The target is a gene transfer agent family protein from Sphingomonas.

Target sequence: MATPIGGVRFEAGGRTRSLRFTTNALCMAEEALDKRVIEIATELEMGVGVRTLRTLFWAGGDDQQATMAQVGDLIDEIGVRKATELALDAFAAAFPVTEGKGGGEANPQ

Starting binder sequence: SAEEVKEEIEELKADFKEELRRHVRLIKLMRRIIAHEEENGVDSEDSIKLLREQIQRLYEATARFRRELRELEEELEEEES

Predicted complex (target, then binder):
Amino acid sequence: MATPIGGVRFEAGGRTRSLRFTTNALCMAEEALDKRVIEIATELEMGVGVRTLRTLFWAGGDDQQATMAQVGDLIDEIGVRKATELALDAFAAAFPVTEGKGGGEANPQ
Amino acid sequence: SAEEVKEEIEELKADFKEELRRHVRLIKLMRRIIAHEEENGVDSEDSIKLLREQIQRLYEATARFRRELRELEEELEEEES
Repeated sequence: MATPIGGVRFEAGGRTRSLRFTTNALCMAEEALDKRVIEIATELEMGVGVRTLRTLFWAGGDDQQATMAQVGDLIDEIGVRKATELALDAFAAAFPVTEGKGGGEANPQ
Repeated sequence: SAEEVKEEIEELKADFKEELRRHVRLIKLMRRIIAHEEENGVDSEDSIKLLREQIQRLYEATARFRRELRELEEELEEEES
């Protein structure tokens, strides 16, 4: 089964689901959390709150009719640790490295 | 005892390595987000400057973590002698 462009797939609720941060999904998440995309990414890496995680799965999820409670149930099934890694993977997929734009400056090694 | 000190140093070392890994991943992701926002003309010049300053602060934190790791490694060598 093909992986969605800019997203990830996972198993929950007895079926394959997807998490993808399109521009619209990112806007929904920013509005709901009152945070910019970079602040959300920082939280995901450095210590995510469950409200942020649930909001991301709601905004980027493949079920437009899901309630926040239903999204929370999916996160309970997946587990917070796995859900966080899925969200990070989906974030990275939404901002792919492009030729000549994502590198070139020194990092400490 | 020397074994207890060695174990504590190894635990601190592992914690710093994990924090370093997380900071490096965040720096890489932030650079990709900023590149995307610049490409699409989304952010003002002032916003981009602030984001780059945040990256610089994380970069300085990774340098500090690397120094602390070296100091812990030196303490471990002293405990073995």

Every structure and every effect on binding described here comes from computation, not experiment.

Grafting four swaps onto the starting binder, L to H at position 26, I to M at 27, I to V at 33 and T to D at 62, loosens its predicted grip on the target. Neither version settles into a reliable placement, so contacts cannot explain the loss. The starting binder remains the working design.

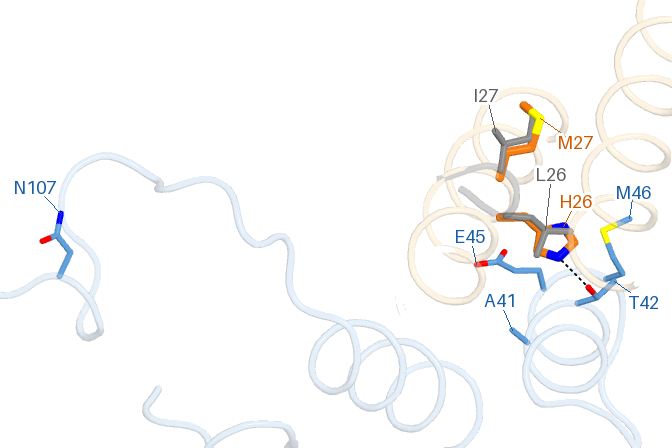
The swaps at binder positions 26 and 27 with target A41, T42, E45 and M46, showing old side chains in gray, new ones in orange and target residues in blue. The close-ups each come from a single predicted structure, whose polar contacts are dashed; the discussion ignores those that don't recur across predictions.

With H to E at position 23 and Y to V at 59, predicted binding is on par with that of the working design. The mutant adds an acid to the first helix and removes an aromatic ring from the second, but its placement stays uncertain, and it is set aside.

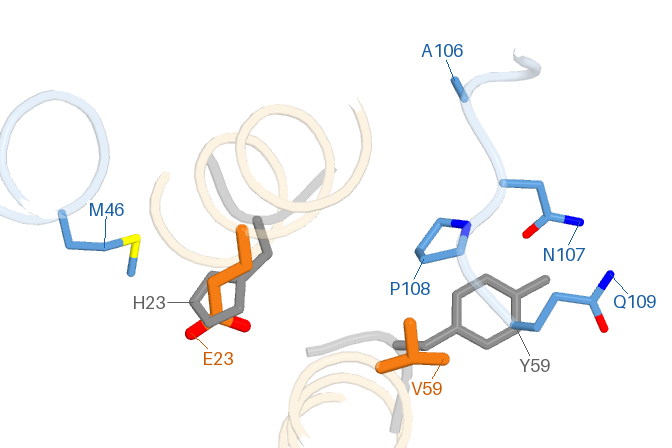
H to E at binder position 23 and Y to V at 59, with target M46 and A106 to Q109.

When L to P at position 26 is paired with R to S at 66, the binder's hold is expected to loosen. Proline lacks the backbone NH that a helix uses for hydrogen bonding and may distort the first helix, though there is no dependable model of the complex to support this.

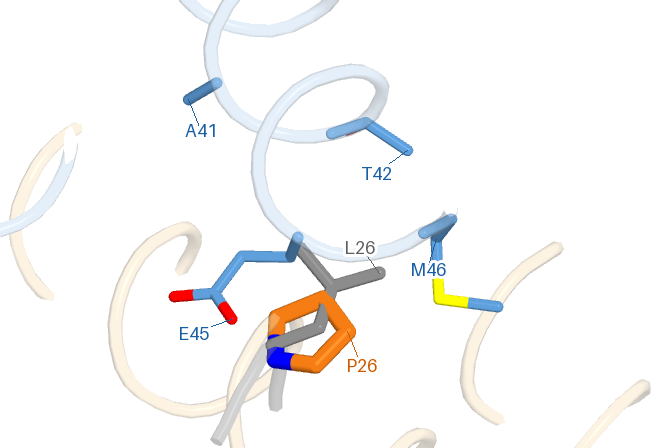
L to P at binder position 26, with target A41, T42, E45 and M46.

According to the prediction, R to K at position 31 makes the binder no better or worse at holding the target. This first-helix swap preserves the positive charge and leaves the docking unresolved. It is not kept.

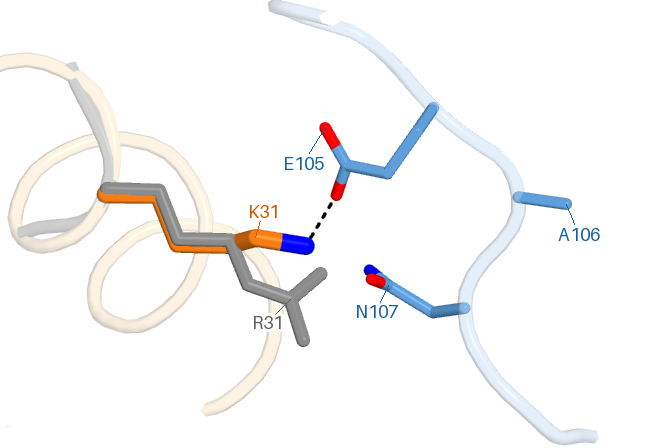
R to K at binder position 31, with target E105, A106 and N107.

Given R to K at position 32, computed binding drops. The same chemical change thus has different effects at neighboring positions. Arginine's flat guanidinium group offers more hydrogen bonds than lysine's amine, which may matter here, although no partner can yet be assigned.

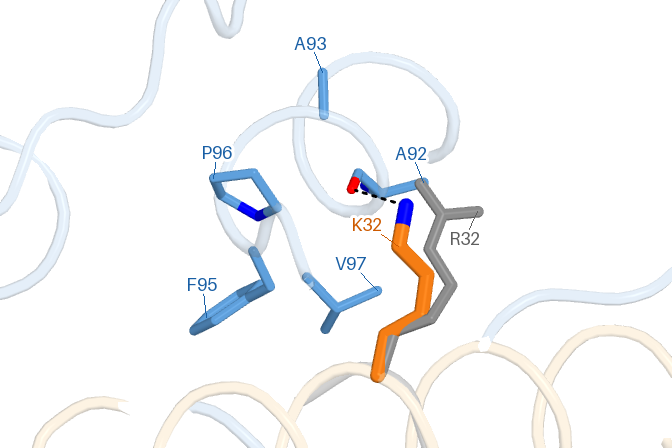
R to K at binder position 32, with target A92, F95, P96 and V97.

In the mutant with R to H at position 22, the modeled interaction weakens. Histidine is shorter than arginine and mostly uncharged, but with neither binder reliably placed, the cause remains open.

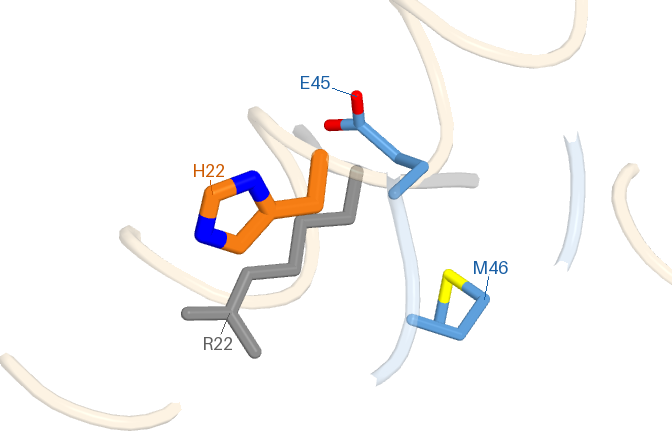
R to H at binder position 22, with target E45 and M46.

Introducing R to K at position 22 leaves the predicted grip about the same. Unlike histidine, lysine keeps a long, positively charged side chain, which may be why it is tolerated. The docking is still uncertain, and the working design is unchanged.

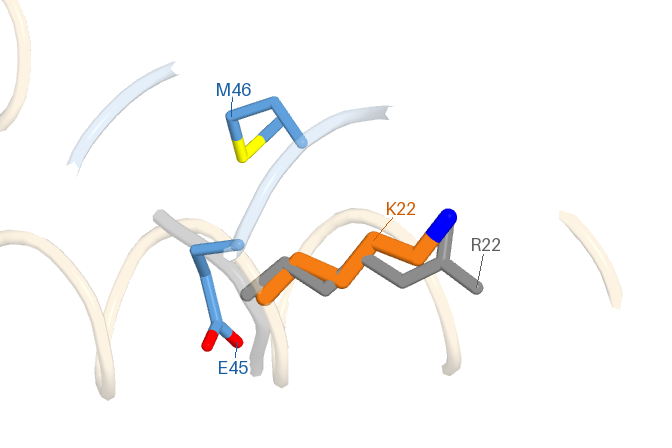
R to K at binder position 22, with target E45 and M46.

After L to R at position 29, E to N at 39, Q to F at 54 and Y to V at 59, predicted binding is worse than that of the working design. The swaps alter charge and bulk across both helices, and no trustworthy arrangement emerges to show which is responsible.

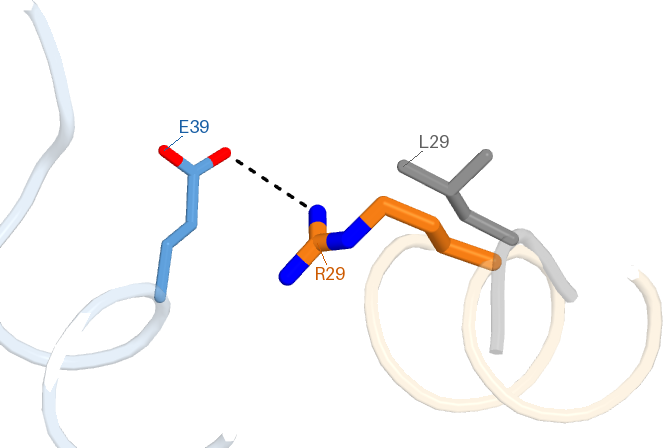
L to R at binder position 29 with target E39, the old binder laid onto the new pose.

With L to A at position 26, the binder's hold is expected to tighten greatly. A well-defined complex now appears, in which the binder's A26 rests against target E45 and M46. Alanine favors helices and projects only a methyl group, so it probably lets the first helix approach a target helix that leucine held at a distance. The earlier histidine and proline mutants fit this reading, since one residue is bulky and the other disrupts helices. This mutant becomes the working design.

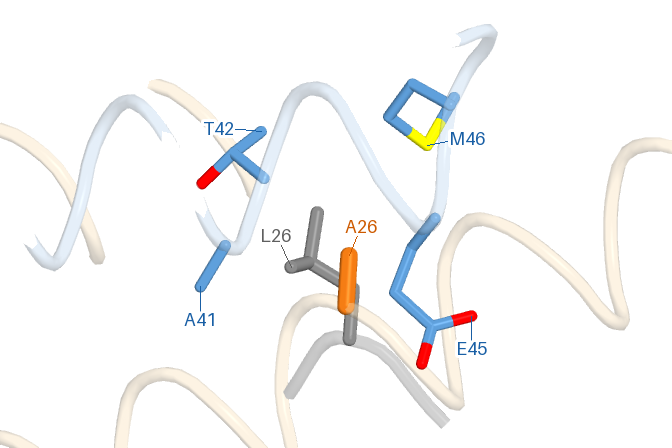
L to A at binder position 26, with target A41, T42, E45 and M46.

The prediction is that Q to I at position 54 makes the binder worse at holding the target. In the second helix, the glutamine only grazes target T42 and M46, whereas isoleucine sits firmly against T42. The binder's R25 also gains a salt bridge to target D89, and its L50 meets target I38 and E39. These added contacts do not account for the loss, a reminder that more contact need not mean a better design. The swap is dropped.

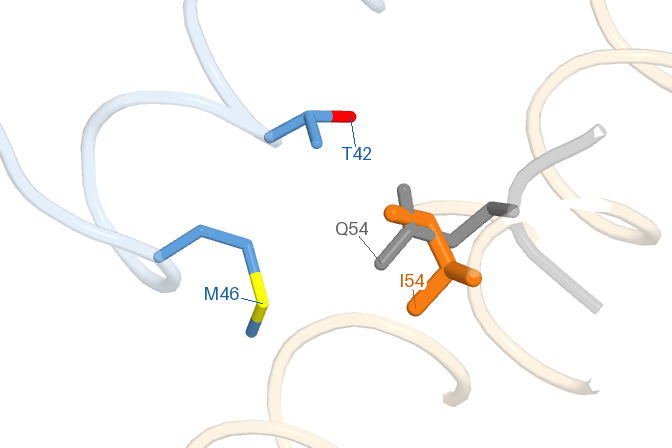
Q to I at binder position 54, with target T42 and M46.

Given K to N at position 17, R to D at 25, I to K at 48 and T to V at 62, computed binding rises. Of these positions, only 25 touches the target consistently. Its arginine forms a salt bridge with target E45, while the aspartate keeps the contact but sets one negative charge beside another. That would ordinarily be unfavorable, so the contacts leave the gain unexplained, and no single swap can be credited. All four enter the working design.

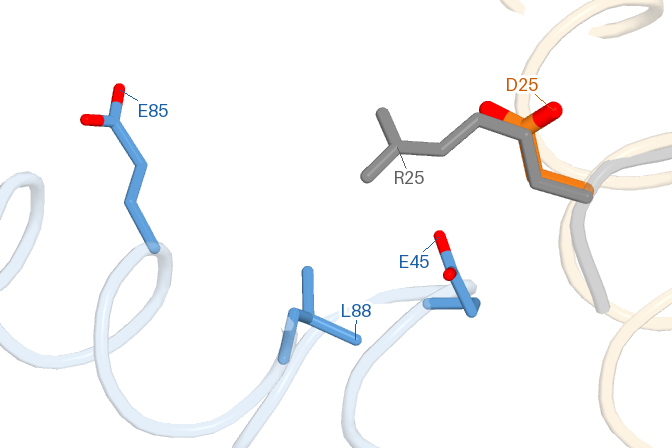
R to D at binder position 25, with target E45, E85 and L88.

In the mutant carrying H to S at position 23, A to R at 26, L to M at 29 and M to T at 30, the modeled interaction is greatly weakened. The defined placement is lost. All four original residues face the same target helix: the binder's H23 lies against target M46, A26 against E45 and M46, L29 against A41, and M30 against I38. Arginine may crowd position 26, while the shorter serine and threonine may leave gaps, but these effects cannot be separated.

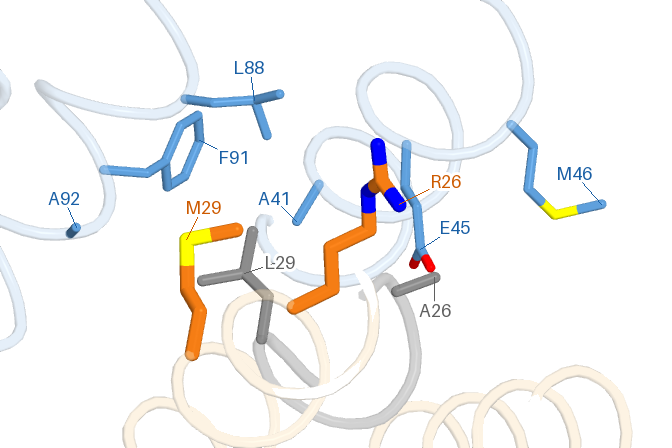
A to R at binder position 26 and L to M at 29, with target A41, E45, M46, L88, F91 and A92.

Adding R to L at position 22 and A to T at 35 loosens the predicted grip. Leucine lies against target M46 just as arginine does, and position 35 has no lasting contact either way. The lost positive charge or threonine's poorer fit to a helix could be responsible, but the contacts do not decide the matter. Neither swap is kept.

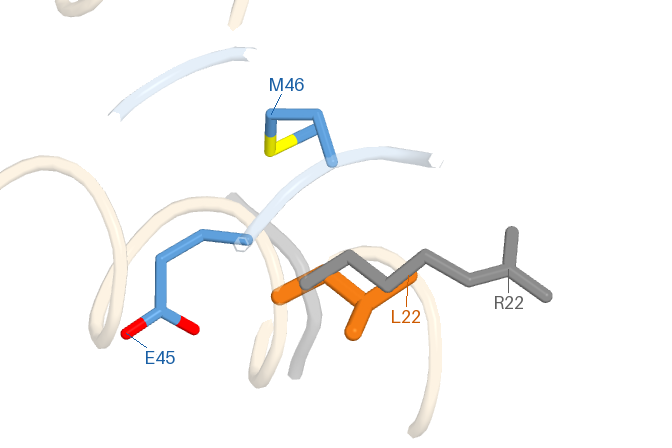
R to L at binder position 22, with target E45 and M46.

After M to F at position 30, predicted binding is far worse than that of the working design. Methionine nestles against target I38, whereas the phenylalanine mutant has no reliable placement. Both residues are hydrophobic, so shape is the likely difference: a flexible chain can bend around the branched isoleucine where a broad, rigid ring may not fit.

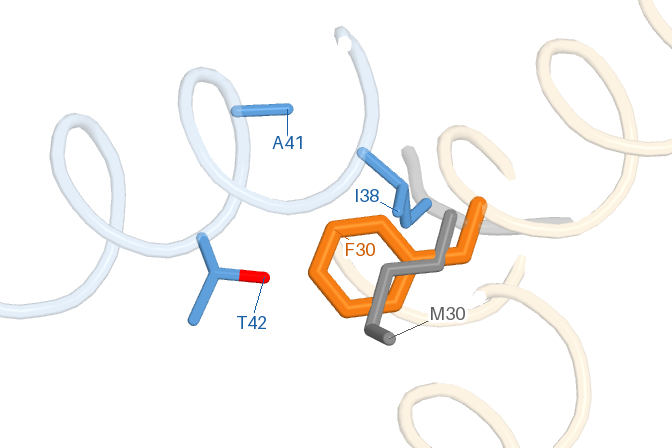
M to F at binder position 30, with target I38, A41 and T42.

With R to K at position 22 and S to D at 47, the hold is expected to tighten. Lysine preserves the contact with target M46. On the second helix, aspartate keeps serine's contact with target I38 and adds a salt bridge to target R36, in a loop. This charge pair is a plausible source of the gain, especially as the lysine swap alone made little difference earlier. That comparison used a poorly docked binder, however, and the aspartate is never tried alone. Both swaps join the working design.

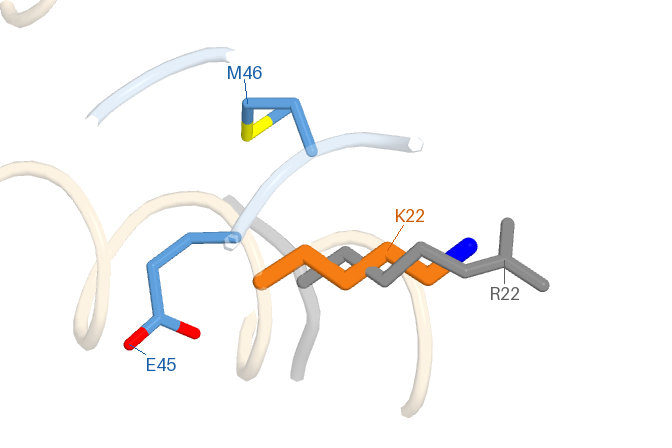
R to K at binder position 22, with target E45 and M46.

According to the prediction, L to K at position 58 and E to A at 79 make the binder no better or worse. Neither second-helix position makes persistent contact with the target before or after, which fits their tolerance of quite different chemistry. The working design stays as it is.

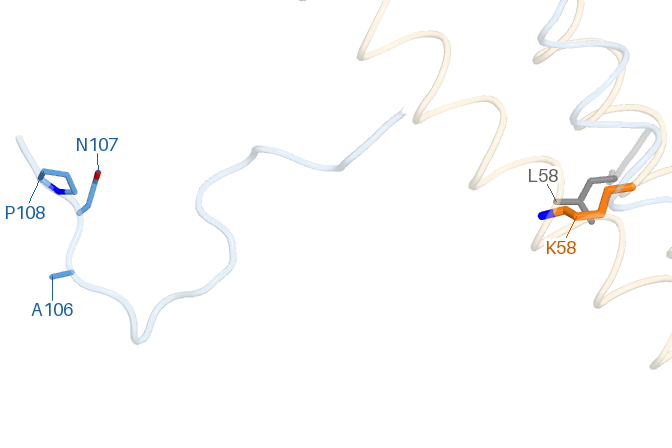
L to K at binder position 58, with target A106, N107 and P108.

Given A to Y at position 26, R to V at 32, E to S at 39 and V to I at 62, computed binding drops sharply. The mutant no longer docks in a defined way. In the working design, R32 hydrogen-bonds to the backbone of target A92 and F95 and lies along those residues, P96 and V97. Valine's side chain can supply neither those bonds nor that reach. The binder also gives up E39, which hydrogen-bonds to target T98, and puts a large ring at position 26, opposite target E45 and M46. Any of these changes could contribute.

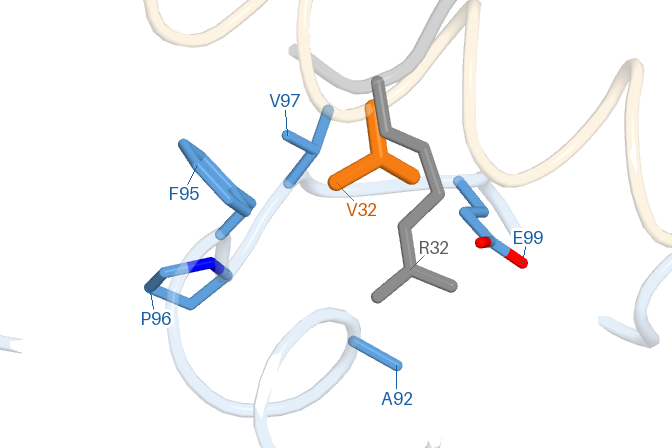
R to V at binder position 32, with target A92, F95, P96 and V97.

In the mutant with R to H at position 31, I to R at 33, I to F at 34 and R to F at 66, the modeled interaction is much weaker. Its placement is again uncertain. Positions 31 and 66 have no steady partners in the working design, but I33 touches target I38 and F95, and I34 also meets target I38. Putting a charge and a bulky ring into this hydrophobic cluster is the likeliest cause.

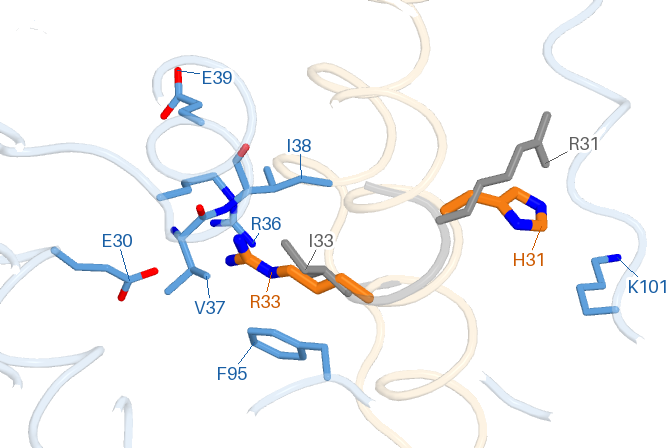
R to H at binder position 31 and I to R at 33, with target R36, I38, E39 and F95, the mutant laid onto the earlier design's pose.

Grafting on A to I at position 26, L to Q at 29, I to L at 33 and D to H at 46 greatly loosens the predicted grip. No dependable complex remains. Isoleucine returns bulk to position 26, glutamine brings a polar group to the contact with target A41, and leucine reshapes the side chain that meets target I38 and F95. The binder's D46 only brushes target R36. Crowding at 26 would match the earlier mutants, though it is not isolated here.

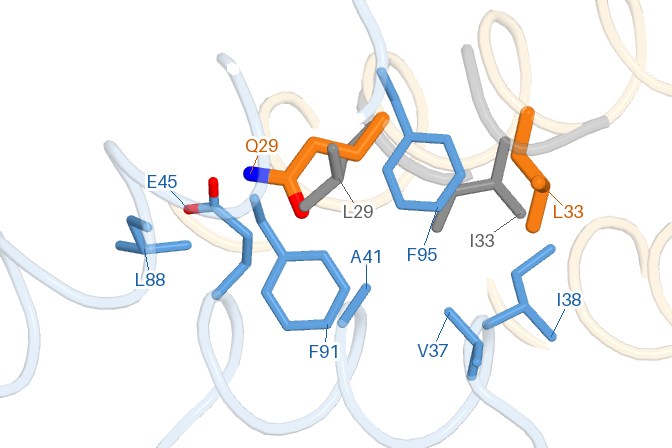
L to Q at binder position 29 and I to L at 33, with target I38, A41 and F95, the mutant laid onto the earlier design's pose.

The best design overall is the working design reached with the swaps at positions 22 and 47. It carries K to N at 17, R to K at 22, R to D at 25, L to A at 26, S to D at 47, I to K at 48 and T to V at 62. It has a well-defined modeled interface and is predicted to bind far better than the starting binder.

Final binder sequence: SAEEVKEEIEELKADFNEELRKHVDAIKLMRRIIAHEEENGVDSEDDKKLLREQIQRLYEAVARFRRELRELEEELEEEES

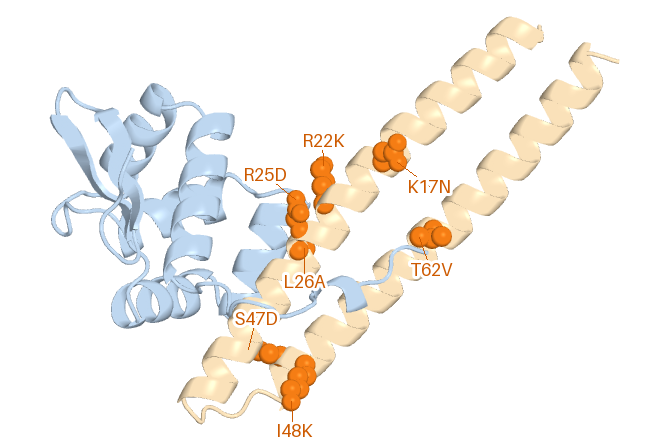
The whole final complex, with the target in pale blue, the binder in pale orange and side chains that differ from the start as orange spheres.

For this target, the predictions favor a binder helix lying close along the target helix that runs through I38 to M46. The clearest preference is for alanine at binder position 26, opposite target E45 and M46. Around it, the binder's K22 and H23 meet target M46, and a hydrophobic group of L29, M30, I33 and I34 covers target A41, I38 and F95. Position 30 prefers flexible methionine to phenylalanine.

Further along, the models favor arginine at binder position 32, reaching the backbone of target A92 and F95. The binder's H36 rests on target F95, and its E39 hydrogen-bonds to target T98. The second helix contributes an acid at 47 for target R36, with L50 against target E39. The binder's D25 is tolerated beside target E45, but is not shown to help in itself.

The changes to avoid, judging by the predictions, are bulk or proline at 26, a ring at 30, loss of the arginine at 32, and isoleucine at 54. Charged or polar residues within the hydrophobic group also look unfavorable, though that evidence comes only from mutants with several swaps.